An arginine on one helix of integration host factor, the target here, pairs with two acidic side chains of a 91-residue minibinder at once. All structures and outcomes below are computed, so any effect on binding is a prediction and not a measurement.

Target sequence: MTAATTIAPAPQHLRALARANEVRLARAELKRQVADGEISAAHVVLECPWEAASMTVSDLLTSQRRWGTTRCRKLLASIPMSENKTIGSMTERQRTALSNLLRDPTA

Starting binder: NRKELRKLLYELMDQRDKYTKYEIIDLAAQNGYISKKNAEYIKSNLKSFLSEFKKYAEELEEEEGEEGGEEATEDDAYIYLFELIIAMAPQ

That arginine is the target's Arg27, and its partners are the binder's Glu70, in a loop, and Asp76, in helix 4. Binder helices 3 and 4 lie along the same target helix, while helix 1 reaches the target's Lys85, Thr86 and Ser89. Each step mutates the baseline, the best binder so far, and is carried forward only if it ranks higher.

Step 1 is E11Q/L60F/E83D. Binder Glu11 grazes the target's Ser89, Leu60 rests on its Asn21, and Glu83 lies across its Ala16, Arg19 and Ala20. The variant ranks far lower. Phe60 meets target Leu25 instead, Asp83 no longer reaches Ala20, and binder Tyr80 loses its hydrogen bond to the target's His13 backbone. Helix 4 may be less well seated, though no single mutation can be blamed.

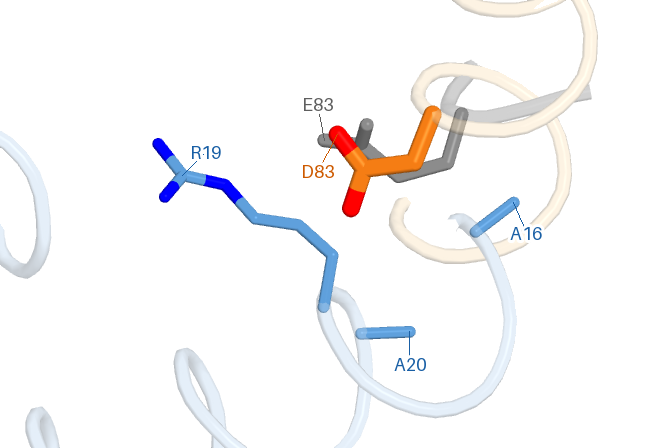
E83D beside target Ala16, Arg19 and Ala20, with the old side chain gray, the new one orange and target residues blue. Only one of the repeated predictions is pictured each time, with dashes for its possible hydrogen bonds; the discussion ignores those that don't recur across predictions.

Step 2 is F49Y/E63N/M88K. In helix 3, Phe49 leans on target His13 and Glu63 has no lasting contact; in helix 4, Met88 touches target Gln12. This design ranks higher and becomes the baseline. Tyr49 stays against His13, Asn63 remains free, and Lys88 hydrogen-bonds to Gln12. A polar partner for that amide could explain the gain, but the mutations are not tested separately.

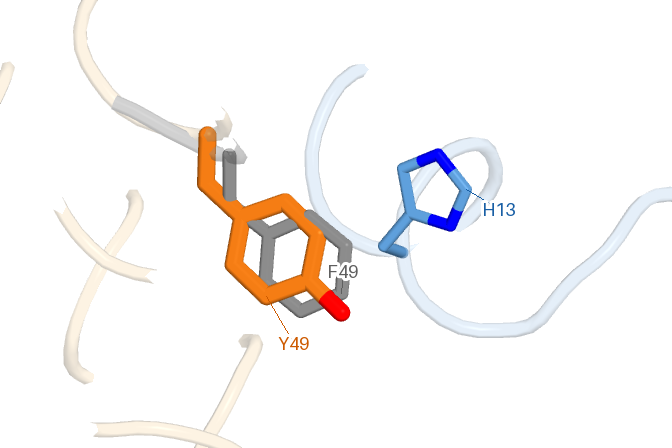
F49Y beside target His13.

Step 3, Y56P, replaces a helix 3 tyrosine that lies against the target's Leu17 and Asn21. It ranks lower. Pro56 holds neither contact, and since proline lacks a backbone NH, it probably also disturbs the helix.

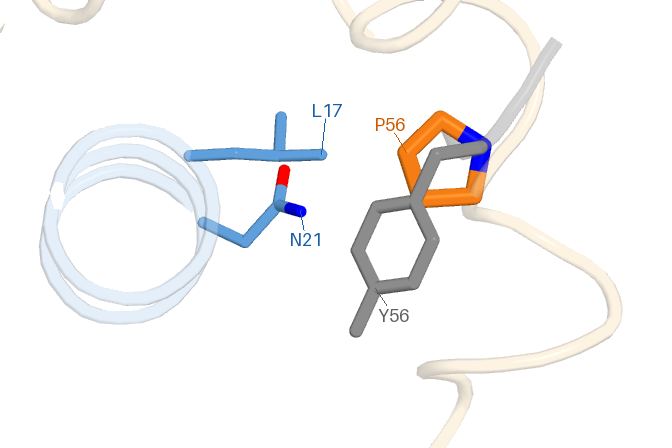
Y56P with target Leu17 and Asn21.

Step 4 is R16L/E70D/I79K. Binder Arg16 brushes target Thr56 and Asn84, Glu70 forms salt bridges with target Arg27 and Lys31, and Ile79 nestles among target Ala20, Val23 and Ser54. The result ranks far lower, with no reliable placement on the target. A charge in that largely nonpolar patch is one plausible cause, alongside the shortened acid and the missing arginine.

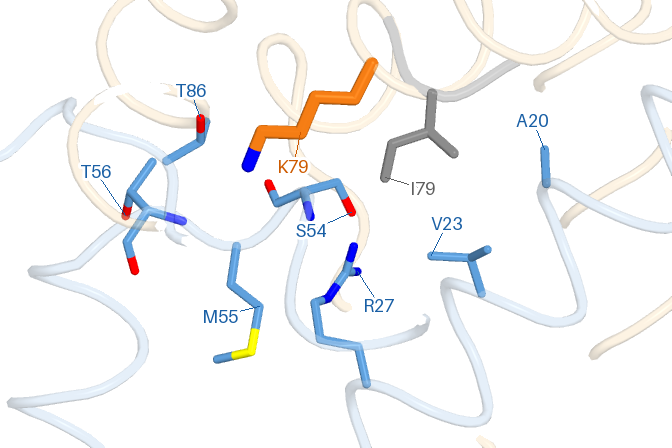
I79K laid onto the earlier pose, near target Ala20, Val23 and Ser54.

Step 5 is K7E/D14L/D75I. Binder Lys7 hydrogen-bonds to the target's Met90 backbone, and Asp75 sits near the target's like-charged Asp59. Binder Asp14 pairs with target Lys85 and hydrogen-bonds to Thr86 and Ser89. The design ranks far lower, and its pose is uncertain. Leucine can make none of the polar bonds of Asp14, which may account for much of the drop.

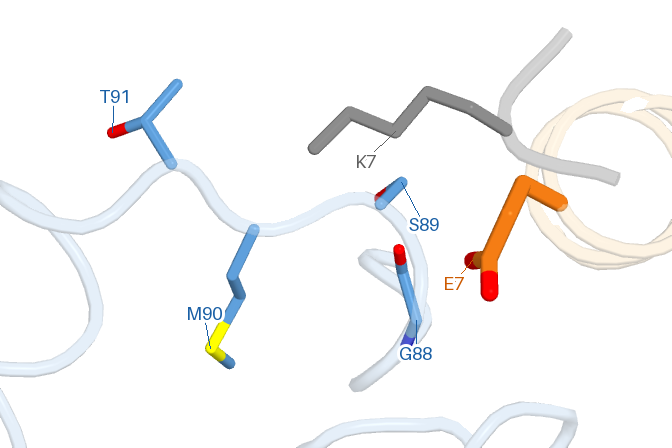
K7E overlaid on the earlier pose, with target Gly88, Ser89, Met90 and Thr91.

Step 6, D14F/E70S/A87H, changes the acids paired with target Lys85 and with target Arg27 and Lys31, along with Ala87, whose backbone bonds to target Gln12. It ranks far lower. Phe14 lies on the target's Ser82, Asn84 and Lys85 without polar bonds, and Ser70 retains only a backbone bond to target Arg24. His87 keeps Gln12 and adds target Ala16. The new packing seems a poor trade for the lost salt bridges.

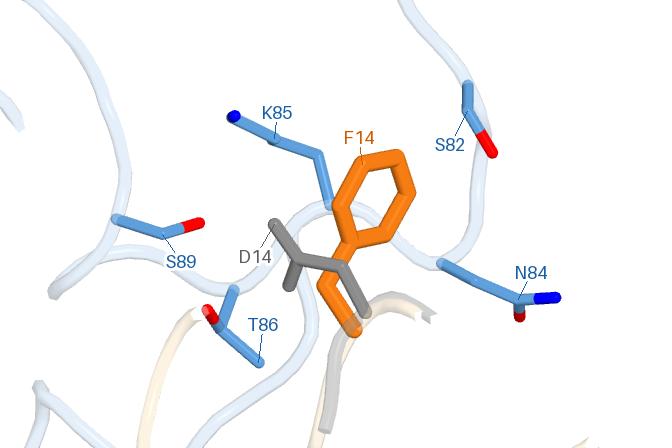
D14F among target Ser82, Asn84, Lys85, Thr86 and Ser89.

Step 7 is Y49T/L60D/Y80M. Binder Tyr49 contacts target His13, and Leu60 now only skims target Arg24. Binder Tyr80 bonds to the His13 backbone and covers target Ala16, Leu17 and Ala20. This combination ranks far lower. Asp60 gains bonds to target Asn21 and Arg24, but Thr49 hardly reaches His13, and Met80 loses both the hydrogen bond and Ala20. Removing the aromatic rings around His13 likely outweighs the gains.

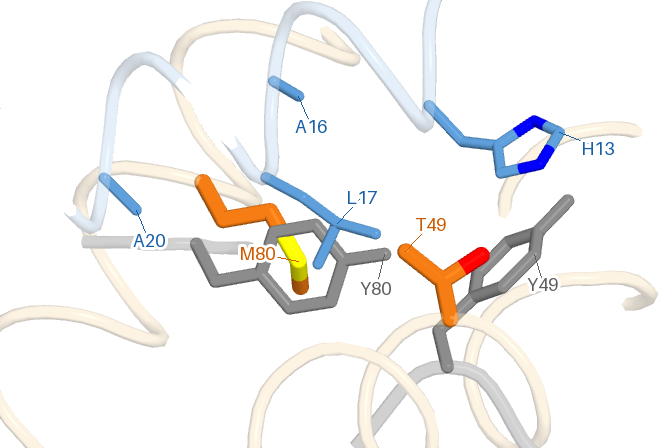
Y80M and Y49T with target His13, Ala16, Leu17 and Ala20.

Step 8 makes R16T alone, at a helix 1 arginine only marginally in touch with target Thr56 and Asn84. The variant ranks far lower and has no dependable pose. Those faint contacts do not explain it; perhaps the β-branched threonine weakens the binder's helix.

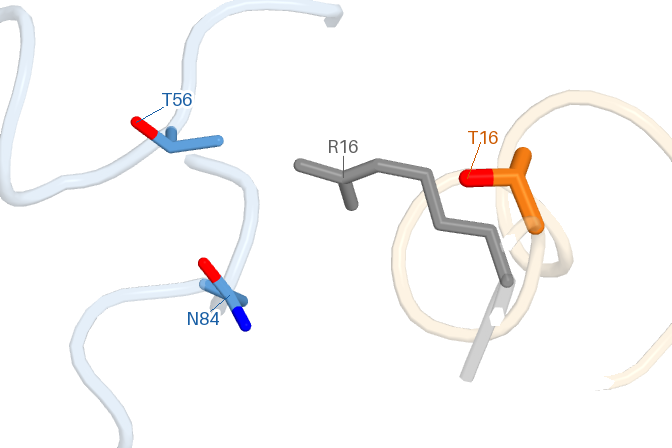
R16T near target Thr56 and Asn84.

Step 9 is A72P, at a loop alanine that just reaches target Arg24. It ranks higher and joins F49Y/E63N/M88K in the baseline. Pro72 now sits against Arg24. Its ring adds contact surface and may also stiffen the stretch between the binder's Glu70 and Asp76, holding both toward target Arg27.

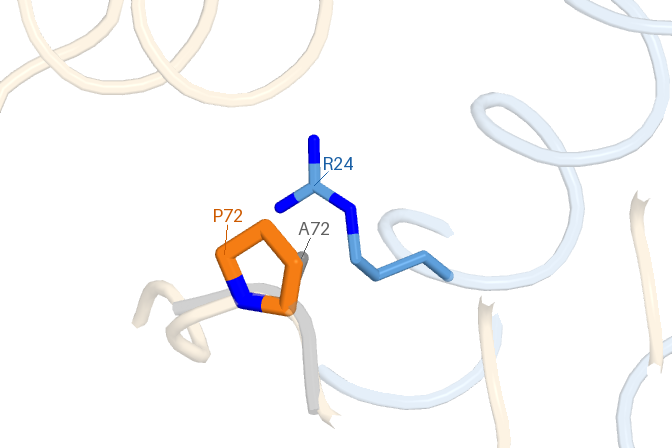
A72P beside target Arg24.

Step 10 is F53Y/L60Q/E83F. Binder Phe53 and Leu60 graze target Leu17 and Arg24 respectively, while Glu83 touches target Ala16 and, in this baseline, forms a salt bridge with Arg19. The design ranks lower. Tyr53 settles on Leu17, Gln60 loses contact, and Phe83 spreads to target Ala20 and Val23. The wider packing apparently fails to make up for losing the polar partner of Arg19, the leucine, or both.

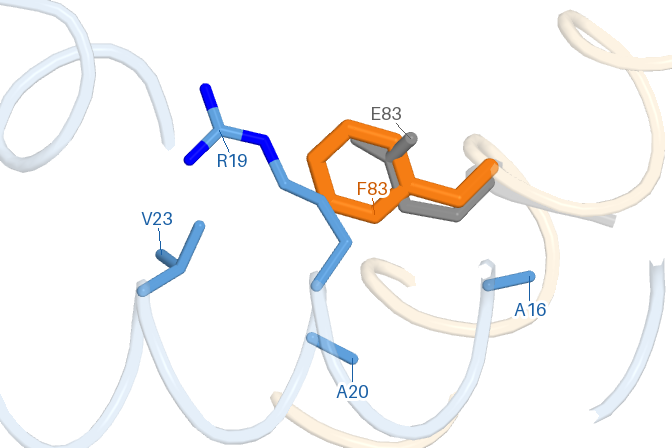
E83F with target Ala16, Arg19, Ala20 and Val23.

Step 11 is E67P/Y80V/E83F. The binder's loop residue Glu67 has no stable contact, Tyr80 engages target His13, Ala16 and Leu17, and Glu83 pairs with target Arg19. The variant ranks far lower and cannot be placed with confidence. Valine lacks the reach and hydroxyl of tyrosine, a likely cost, though the other mutations may contribute.

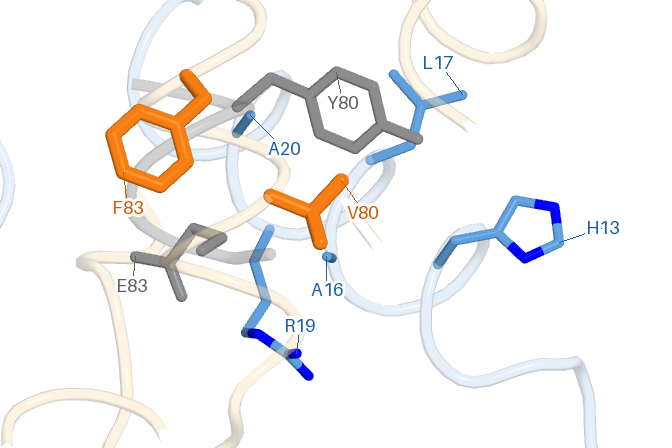
Y80V and E83F laid onto the earlier pose, with target His13, Ala16, Leu17, Arg19 and Ala20.

Step 12 is K7Q/Y56Q/E83Q. Binder Lys7 contacts target Ser89 and Met90, close to the like-charged Arg95; Tyr56 rests on target Leu17 and Asn21; Glu83 pairs with target Arg19. The design ranks about level, so the baseline stands. Gln7 gives up the Met90 bond but also the charge conflict. Gln56 keeps Leu17 and hydrogen-bonds to Asn21, and Gln83 covers target Ala16, Arg19 and Ala20. The Arg19 salt bridge looks dispensable, unless gains elsewhere mask its loss.

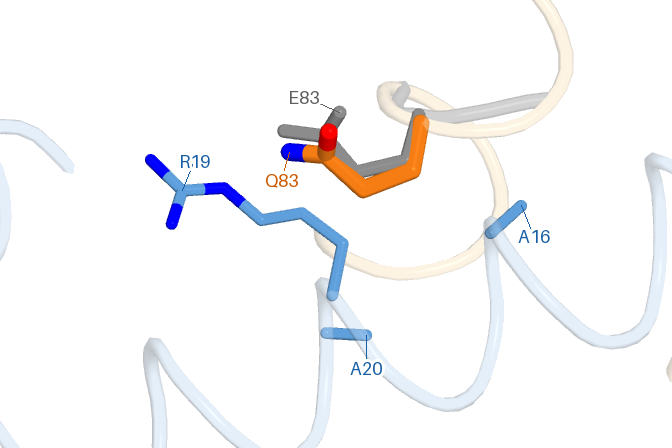
E83Q with target Ala16, Arg19 and Ala20.

Step 13, E83A, trims the glutamate that meets target Ala16 and Arg19. It ranks lower. Ala83 touches only Ala16. Read with step 12, this suggests that a polar side chain long enough to lie along Arg19 matters more than the charge itself.

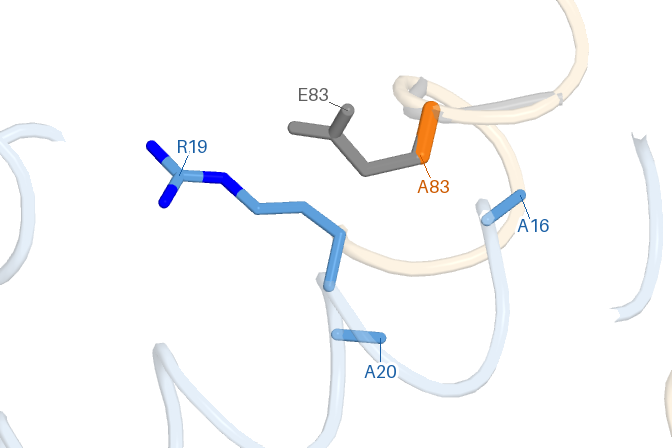
E83A with target Ala16, Arg19 and Ala20.

Step 14 is Y49H/D76P/E83D. Binder Tyr49 touches target His13, Asp76 lies on target Arg24 and pairs with Arg27, and Glu83 pairs with target Arg19. The result ranks far lower. The binder shifts: His49 stays on His13, but Pro76 lands on target Ala16, Leu17 and Ala20, and Asp83 loses contact. Replacing an anchoring acid with proline plausibly lets helix 4 slide.

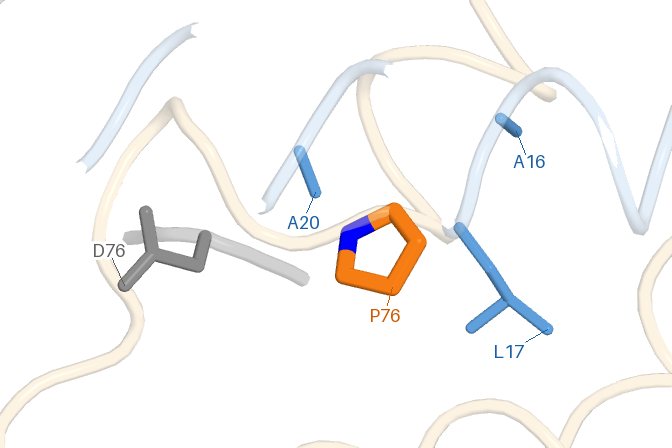
D76P with the old binder laid onto the new pose, beside target Ala16, Leu17 and Ala20.

Step 15 is K7I/M13T/E52R. Binder Lys7 bonds to the target's Met90 backbone, Met13 rests on target Thr86, and Glu52 hydrogen-bonds to target His13. This variant ranks far lower, with no trustworthy pose. Two β-branched residues may destabilize helix 1, and arginine may be a poor partner for His13; the effects cannot be separated.

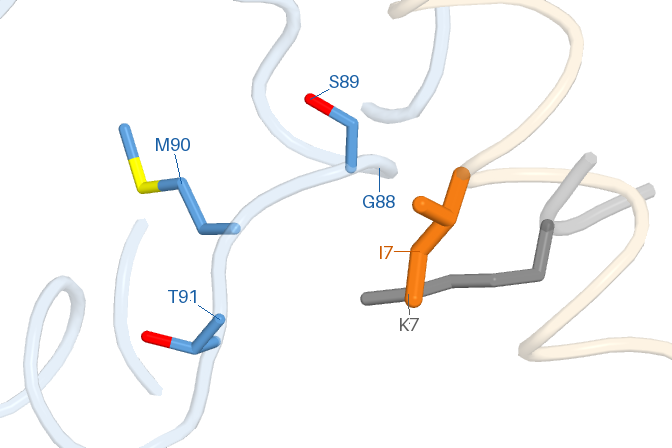
K7I overlaid on the earlier pose, with target Gly88, Ser89, Met90 and Thr91.

Step 16, E70Q, neutralizes the loop glutamate that pairs with target Arg27 and Lys31 and touches Ala28. The design ranks lower. Gln70 keeps only the backbone bond to target Arg24, and binder Glu52 loses its bond to target His13. Since glutamine is nearly the same size, charge is probably what this position supplies.

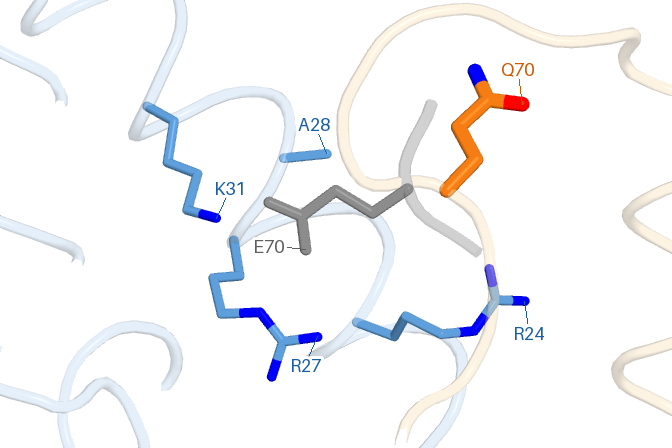
E70Q with target Arg24, Arg27, Ala28 and Lys31.

Step 17, D76N, puts an amide in place of the helix 4 acid that meets target Arg24 and Arg27. It ranks far lower. Asn76 still touches Arg24, but the Arg27 salt bridge is gone, and the binder's distant Lys7 lets go of target Ser89 and Met90. That salt bridge may help position the whole binder.

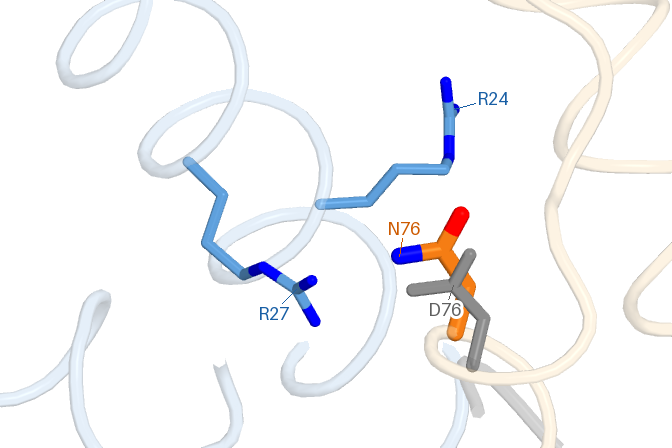
D76N with target Arg24 and Arg27.

Step 18 is E11P/E61I/A87G. Binder Glu11 skims target Ser89, Glu61 has no persistent contact, and Ala87 touches and bonds to target Gln12. The variant ranks far lower, and its placement is unresolved. Proline and glycine both tend to destabilize helices, so the damage may lie in the binder's fold.

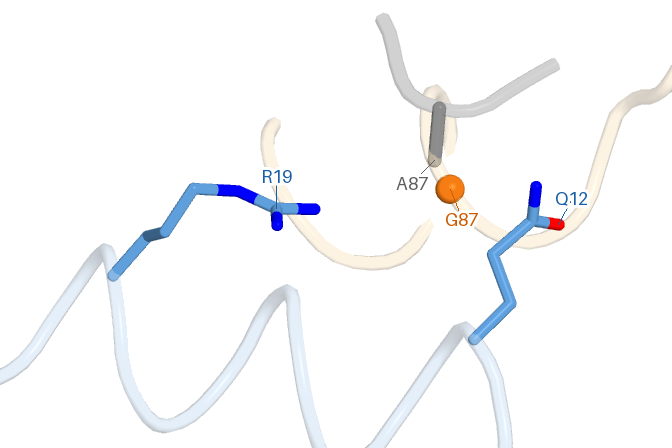
A87G laid onto the earlier pose, near target Gln12 and Arg19.

Step 19, L60G, removes a helix 3 side chain that only brushes target Arg24. It ranks lower. Gly60 makes no lasting contact, and binder Glu52, on the same helix, loses its bond to target His13. Leucine probably serves more to support helix 3 than to touch the target.

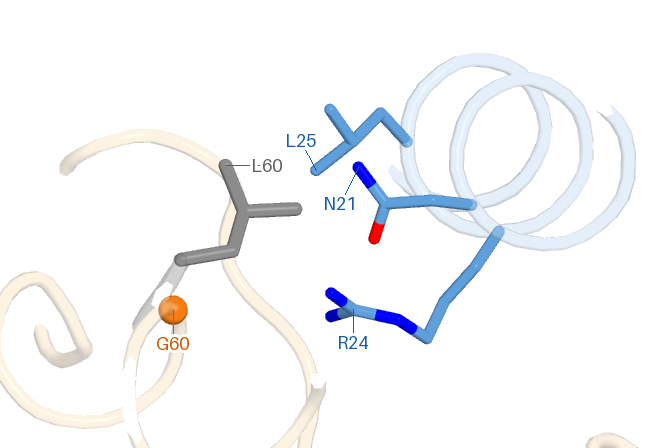
L60G with target Asn21, Arg24 and Leu25.

The best design is the one from step 9, carrying F49Y/E63N/A72P/M88K. It ranks higher than the start, and its interface is predicted with confidence.

Final binder: NRKELRKLLYELMDQRDKYTKYEIIDLAAQNGYISKKNAEYIKSNLKSYLSEFKKYAEELEENEGEEGGEEPTEDDAYIYLFELIIAKAPQ

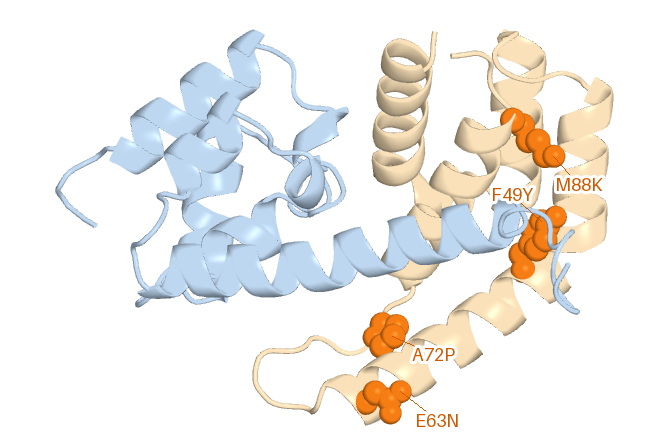
The final complex, target pale blue and binder pale orange, with side chains that differ from the start as orange spheres.

Against this target, the predictions favor acids facing its Arg27 and Lys31. Binder Asp76 and Glu70 have the clearest support, since even their amide counterparts rank lower, Asp76's by a wide margin. Between them, a loop proline at 72 is favored against target Arg24. Binder position 83 appears to want a long polar side chain along target Arg19, and position 56 one that reaches target Leu17 and Asn21, as tyrosine and glutamine both do.

Evidence from combined mutations is less direct. It favors keeping binder Asp14 for the target's Lys85, Thr86 and Ser89, a nonpolar Ile79 on target Ala20 and Val23, and aromatic rings at 49 and 80 around target His13, perhaps with a hydrogen-bond donor at 88 for target Gln12. The predictions disfavor trading polar bonds for hydrophobic bulk and putting proline or glycine into the helices. They also caution against treating lightly touching positions as free, since replacing the binder's Arg16 with threonine or Leu60 with glycine is enough to lower the rank.